Client: The target is a DUF7674 domain-containing protein from Gammaproteobacteria: MESIEKLKNSLISLFPSFAEELVEDEPGEFEYREELSLHHIWRCFSYTASKELVQAEVKVIKSLAELVNKSVAAGGVEENAVSTCFLEHASQIGVKKALKPHLSQLARQELR

The starting nanobody, numbered sequentially, is: EVQLVESGGGLVQAGGSLRLSCVASGIIGGFQFAAWYRQPPGNERDWVATIVKSYTFYADSVKGRFTVSRDNAKNTLYLQMNSLEPEDTATYYCWDVKEKIWGQGTLVTVSS

The predicted pose of the binder on its target:
């Protein structure tokens, strides 16, 4: 079972600009930070992926797919988060074709 | 043209401390989104720490030992490294997330 922190760190390592997406873009005088959850992480990452995944090196895409495959195989909250906040929107965010060849059979069942 | 120059690396005994600096030229308003990476000998670059606005993020392996900070008036990013271990031996790079540029790197060697 992967921790919230481990997932966050893995995605930042693969896509450095993701750290910016994790931070709410509030240019005002006040600072606050939404508590992170696996669902929040995948929701934010979907935004980064929509802009960068198709142009990424195949090595990076494969590494992301391995992380997704592990999360789906783990089941529970890890599977629910990646499925509902990323995989189920893959067509809408334009990443389905690039990602599908590298996904496990289990992960492909969640891909929409 | 933006350039990043790291400094502060060197040889240090295990348990010691070092402070790395990364000075940016050509950035008006200083670092907004910046990160430290490291490349251990013979390995790929690993993410170390990121600063975005007022938020900081750390890899699990350095959390509690390393602190990233910046001084935007000086266009300088810092990495304070405490409780250094031989596994921290690497070339350390700063990365400007927005400009997508690397510095030249500064070597840190931690001896037993």
């Amino acid at each position: 079972m992967e921790s919230i922190e481990k997932l966050k760190n893995s995605l930042i390592s693969l896509f450095p600009s993701f750290a910016e997406e994790l931070v709410e873009d509030e240019p005002g005088e006040f600072e606050y930070r939404e508590e992170l959850s696996l669902h929040h992480i995948w929701r934010c990452f979907s935004y980064t992926a929509s802009k960068e995944l198709v142009q990424a090196e195949v090595k990076v895409i494969k590494s992301l797919a391995e992380l997704v495959n592990k999360s789906v195989a783990a089941g529970g909250v890890e599977e629910n988060a990646v499925s509902t906040c990323f995989l189920e929107h893959a067509s809408q965010i334009g990443v389905k074709k690039a990602l599908k060849p590298h996904l496990s059979q289990l992960a492909r069942q969640e891909l929409r | 043209e933006v350039q990043l120059v790291e400094s502060g690396g060197g040889l240090v005994q295990a348990g010691g401390s070092l402070r790395l600096s990364c000075v940016a030229s050509g950035i008006i308003g200083g670092f907004q989104f910046a990160a430290w990476y490291r490349q251990p000998p013979g390995n790929e670059r690993d993410w170390v720490a990121t600063i975005v606005k007022s938020y900081t993020f750390y890899a699990d392996s350095v959390k509690g030992r390393f602190t990233v900070s910046r001084d935007n008036a000086k266009n300088t990013l810092y990495l304070q490294m405490n409780s250094l271990e031989p596994e921290d031996t690497a070339t350390y790079y700063c990365w400007d997330v927005k400009e997508k540029i690397w510095g030249q790197g500064t070597l840190v060697t931690v001896s037993s």

All structures and binding outcomes here are computed, not measured.

What happens if we mutate the binder's phenylalanine 33 to leucine in CDR1 and tyrosine 55 to isoleucine in CDR2?

Consultant: Predicted affinity increases, and this variant becomes the template. The starting design has no reliable placement, whereas Leu33 now rests against target Ser17 and Glu20, and Ile55 against target Val23. Either mutation could be responsible.

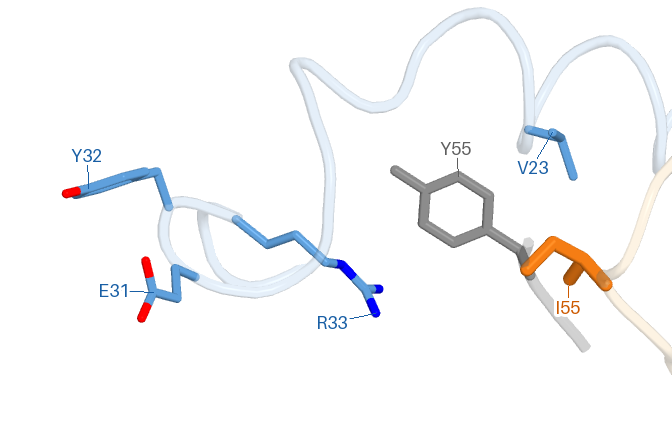
Tyrosine 55 to isoleucine near target Val23 and Tyr32, with the old side chain gray, the new orange and target residues blue. In every panel, a dashed line is a polar contact in that particular model; a bond that most other predictions lack is treated as absent in the text.

Client: What about phenylalanine 57 to methionine in CDR2, with lysine 98 to phenylalanine in CDR3?

Consultant: This is a far poorer predicted binder. In the template, Phe57 lies against target Lys8, Ile12, Ala19 and Val23, and Lys98 forms a salt bridge with target Glu20. With both replaced, no convincing complex emerges.

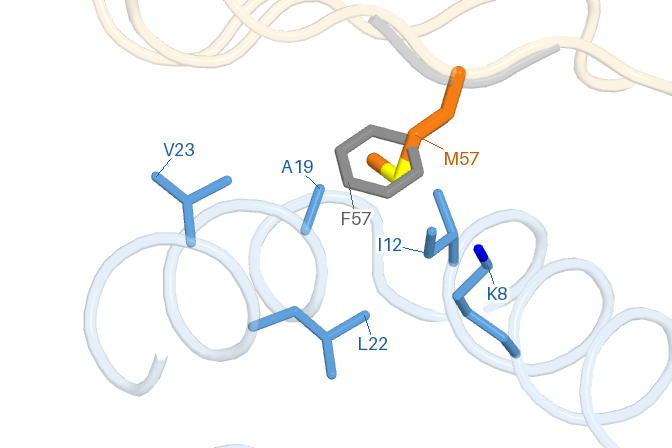
Phenylalanine 57 to methionine, overlaid on the template's pose, near target Ile12, Ala19 and Val23.

Client: And phenylalanine 57 to glutamine, with lysine 98 to arginine?

Consultant: The pair is predicted to be severely damaging, leaving the binder's position uncertain. Arginine keeps the positive charge, so suspicion falls on polar glutamine meeting a largely hydrophobic patch.

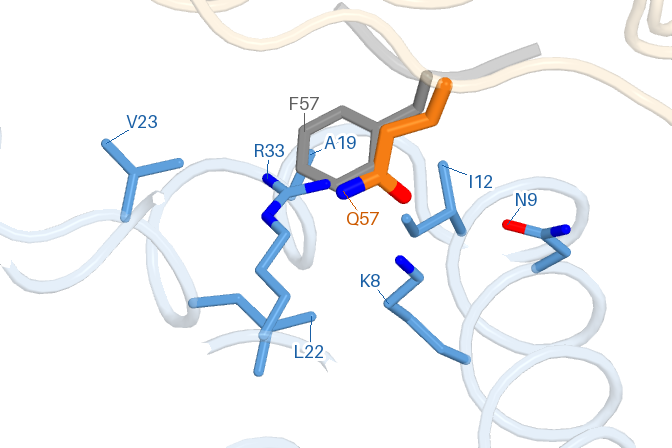
Phenylalanine 57 to glutamine near target Ile12, Ala19 and Val23.

Client: How about glycine 29 to asparagine in CDR1, with lysine 98 to tyrosine?

Consultant: This is a better predicted binder, and both mutations enter the template. Tyr98 exchanges the salt bridge for a hydrogen bond and packing against target Glu20. Residue 29 makes no lasting contact either way, so tyrosine is the likelier, though unproven, contributor.

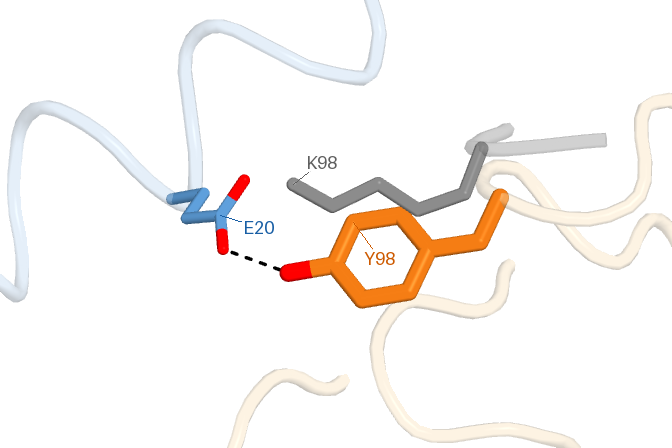
Lysine 98 to tyrosine beside target Glu20.

Client: What does leucine 33 to glycine do?

Consultant: Predicted affinity decreases. Without a side chain, residue 33 loses touch with target Ser17 and Glu20. New packing between the binder's Tyr37 and target Pro16 apparently cannot compensate.

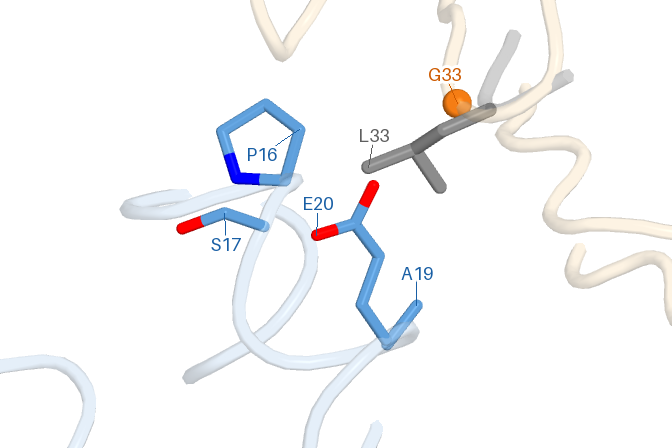
Leucine 33 to glycine near target Ser17 and Glu20.

Client: And isoleucine 55 to leucine, with phenylalanine 57 to alanine?

Consultant: They are predicted to destabilize the complex. Leu55 still meets target Val23, but Ala57 only grazes target Asn9 and Ile12, abandoning a patch that runs from Lys8 to Leu22, Val23 and Phe30. Other contacts rearrange, and the binder's Tyr37 loses its hydrogen bond to the backbone of target Ser13.

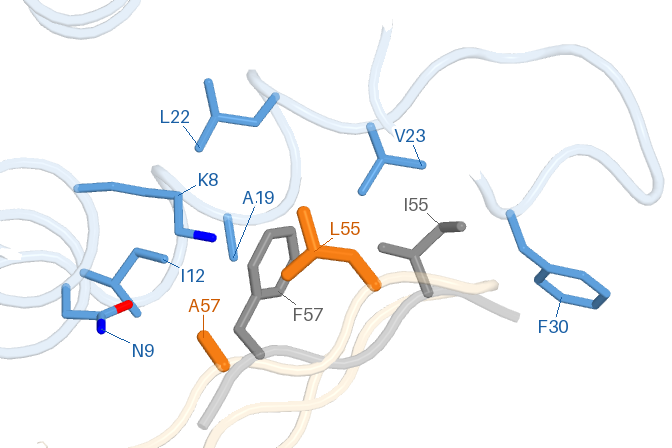
Isoleucine 55 to leucine and phenylalanine 57 to alanine near target Ile12, Val23 and Phe30.

Client: What about isoleucine 55 to lysine, with tyrosine 98 to leucine?

Consultant: Predicted affinity falls sharply, and no dependable pose remains. Lysine puts a charge where isoleucine covered target Val23, and leucine cannot hydrogen-bond to target Glu20. Either could be costly.

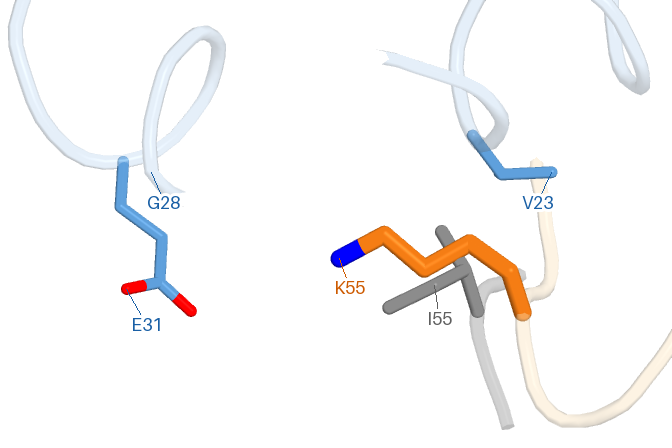
Isoleucine 55 to lysine near target Val23 and Glu31.

Client: Suppose we change leucine 33 to aspartate and phenylalanine 57 to glutamate.

Consultant: That is predicted to be very damaging, with no credible docking. One acid replaces a leucine next to the target's acidic Glu20, and the other replaces a ring on hydrophobic surface. Both seem poorly matched, but their effects cannot be separated here.

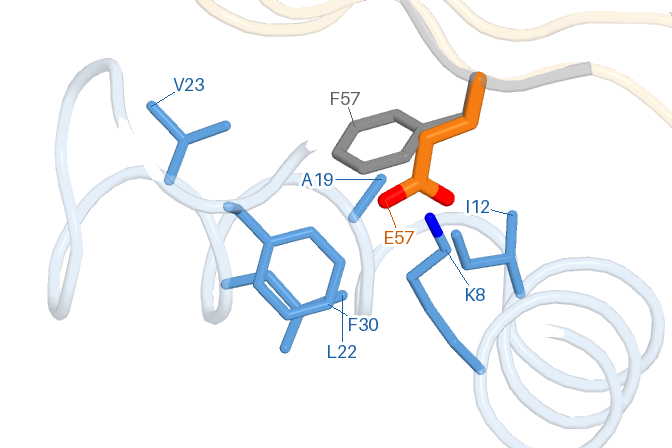
Phenylalanine 57 to glutamate, overlaid on the template's pose, near target Ile12, Leu22 and Val23.

Client: And leucine 33 to aspartate, with tyrosine 98 to arginine?

Consultant: This is predicted to be tolerated, without gain, so the template stays. Asp33 sits against the like-charged target Glu20, but Arg98 forms a salt bridge to that residue, and the binder's Lys100 gains another with target Glu52. These may offset the repulsion.

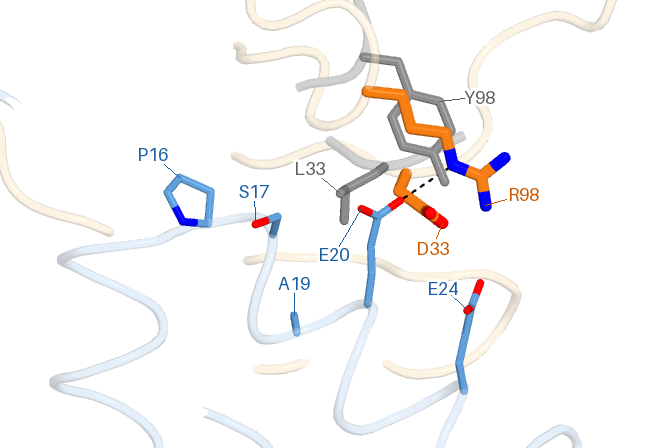
Leucine 33 to aspartate and tyrosine 98 to arginine around target Glu20.

Client: What of phenylalanine 57 to leucine, with tyrosine 98 to asparagine?

Consultant: The variant is a much poorer predicted binder and cannot be placed reliably. Leucine is hydrophobic but may be too small for the ring's patch, while asparagine may fall short of target Glu20.

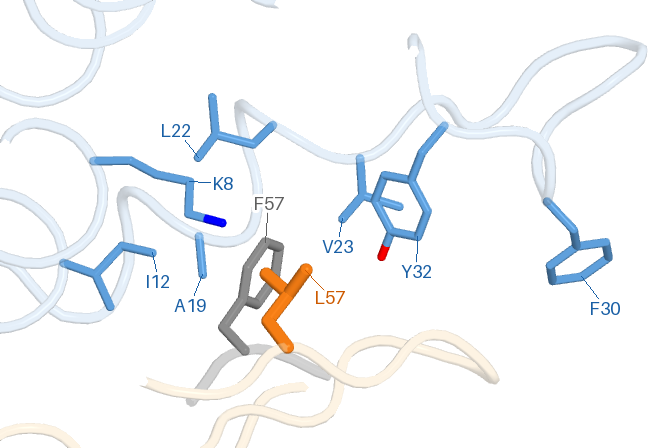
Phenylalanine 57 to leucine near target Ile12, Leu22 and Val23.

Client: How does tryptophan 95 to leucine in CDR3 fare?

Consultant: It is predicted to stabilize the complex and joins the template. Tryptophan only brushes target Pro16, whereas leucine packs against it. The smaller side chain probably fits the proline ring more comfortably.

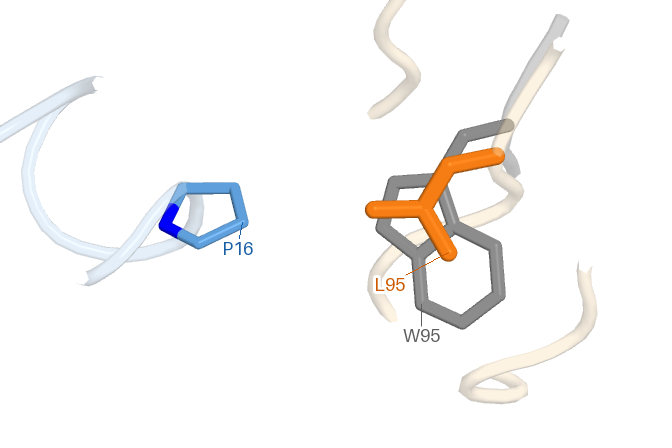
Tryptophan 95 to leucine beside target Pro16.

Client: What about valine 52 to lysine with phenylalanine 57 to glycine, both in CDR2?

Consultant: Predicted affinity drops steeply. Lys52 gains a salt bridge to target Glu20, but gives up valine's packing on target Ala19 and Val23, while Gly57 holds no contact. The binder shifts, plausibly because two hydrophobic supports are gone.

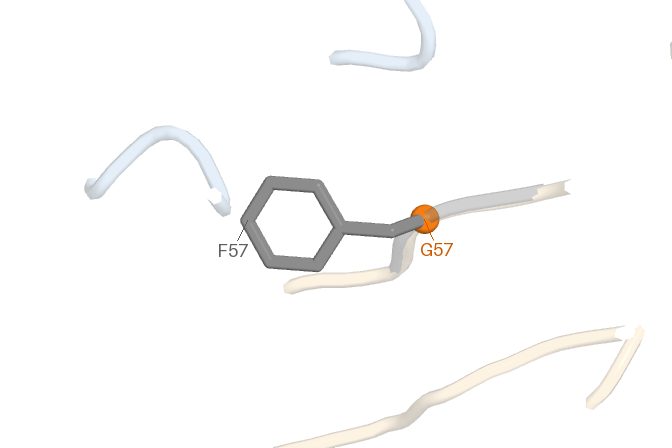
Phenylalanine 57 to glycine, with the old binder overlaid on the new pose and no target residue near enough to draw.

Client: And lysine 53 to arginine in CDR2?

Consultant: Predicted affinity is essentially unchanged, so the template keeps lysine. Arginine adds a salt bridge to target Glu20 where lysine had no persistent contact. An exposed ion pair may barely repay the cost of displacing water.

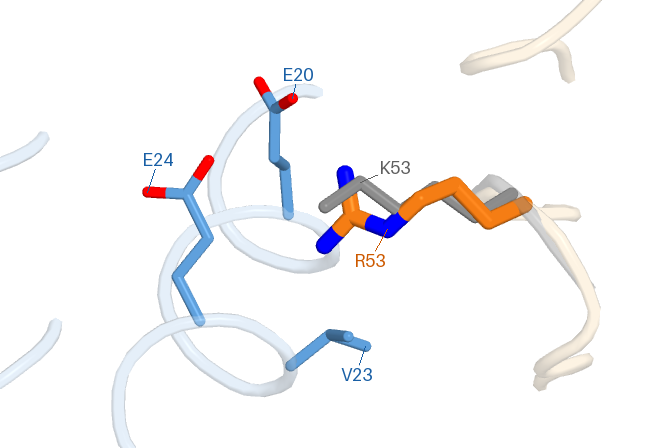
Lysine 53 to arginine near target Glu20 and Glu24.

Client: What about isoleucine 55 to leucine, with valine 97 to threonine in CDR3?

Consultant: Together they are predicted to destabilize the complex greatly. Yet Leu55 still touches target Val23, and Thr97, like valine, touches target Pro16 and Ser17. The contacts do not explain the loss.

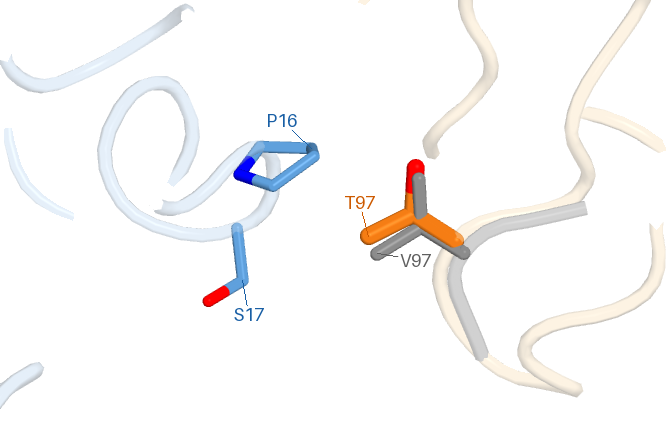
Valine 97 to threonine near target Pro16 and Ser17.

Client: And threonine 50 to valine in CDR2?

Consultant: It is predicted to be neutral and is not carried forward. Valine packs against target Ile12 and Ala19, which threonine merely skims, and the binder's Asp60 gains a hydrogen bond to target Asn9. However, the binder's Leu95 loses its packing on target Pro16, perhaps cancelling the gains.

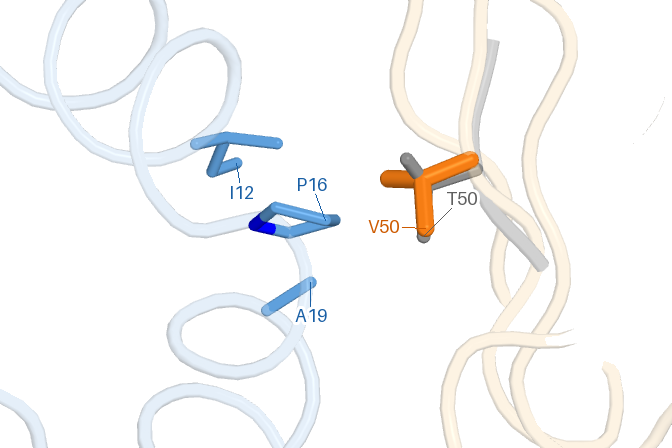
Threonine 50 to valine near target Ile12, Pro16 and Ala19.

Client: What does phenylalanine 57 to arginine do alone?

Consultant: It makes a far poorer predicted binder, with no trustworthy pose. This isolates the position's importance: a flexible, charged side chain apparently cannot replace the ring on target Ile12, Ala19 and Val23.

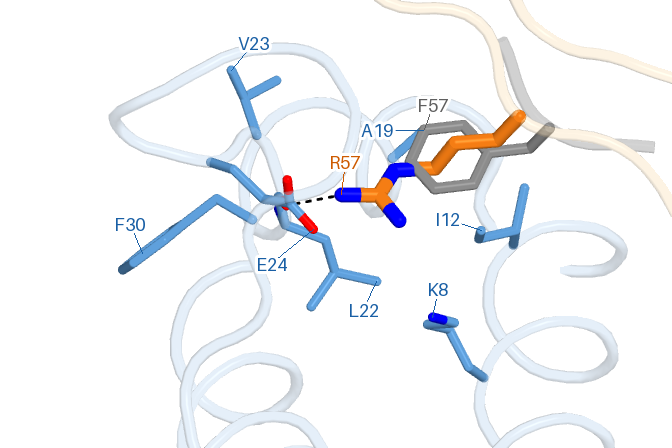
Phenylalanine 57 to arginine near target Ile12, Ala19 and Val23.

Client: And valine 52 to isoleucine?

Consultant: This is predicted to be advantageous and enters the template. Isoleucine keeps valine's packing on target Glu20 and Val23, though not Ala19, and the binder's Leu33 loses contact with Glu20. The extra carbon may improve the fit, but the contacts alone do not explain the gain.

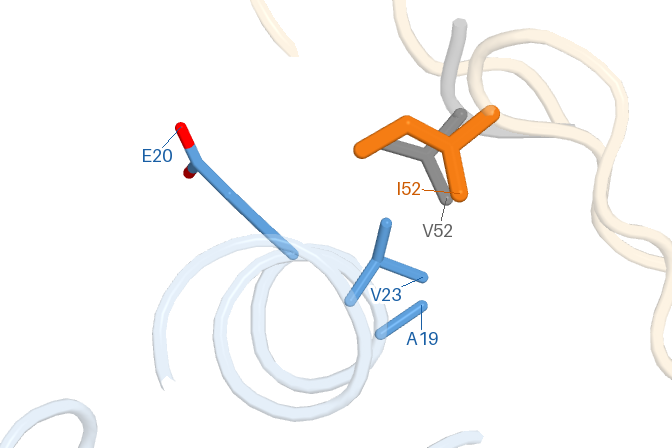
Valine 52 to isoleucine near target Ala19, Glu20 and Val23.

Client: Which design is best overall?

Consultant: That variant, carrying Asn29, Leu33, Ile52, Ile55, Leu95 and Tyr98. It is a far better predicted binder than the start, with a confidently modelled interface: EVQLVESGGGLVQAGGSLRLSCVASGIINGFQLAAWYRQPPGNERDWVATIIKSITFYADSVKGRFTVSRDNAKNTLYLQMNSLEPEDTATYYCLDVYEKIWGQGTLVTVSS

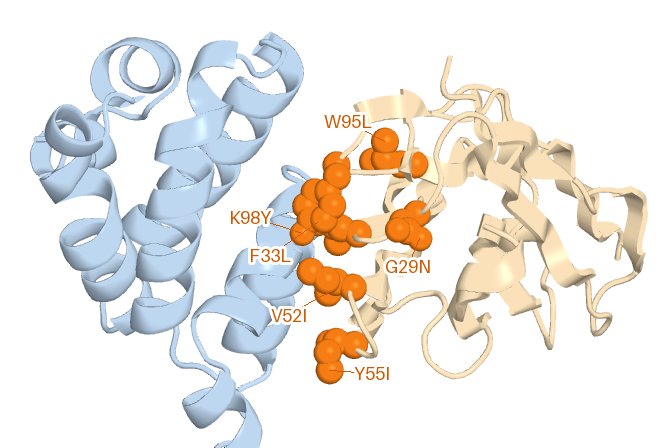
The final complex, with the target pale blue, the binder pale orange and side chains that differ from the start as orange spheres.

Client: So what does this target want from a binder?

Consultant: The predictions favor hydrophobic coverage of its helical surface. The binder's Phe57 is central, spanning target Lys8, Ile12, Ala19, Leu22 and Val23. Every variant replacing it fares worse, though most carry a second mutation. Branched aliphatic side chains suit the surroundings: Ile52 and Ile55 on target Val23, Leu95 and Val97 on target Pro16, and Leu33 on target Ser17.

Position 98 appears to suit a long side chain that can hydrogen-bond to target Glu20, as tyrosine does. The binder's framework contributes too: Tyr37 bonds to the backbone of target Ser13, Trp47 covers target Asn9, Ile12 and Ser13, and Lys63 pairs with target Glu5.

The predictions argue against glycine at 33, tryptophan at 95, and small or charged residues at 57. They also caution against assuming that conservative swaps at 55 and 97 are harmless together, or that another salt bridge to target Glu20 will help.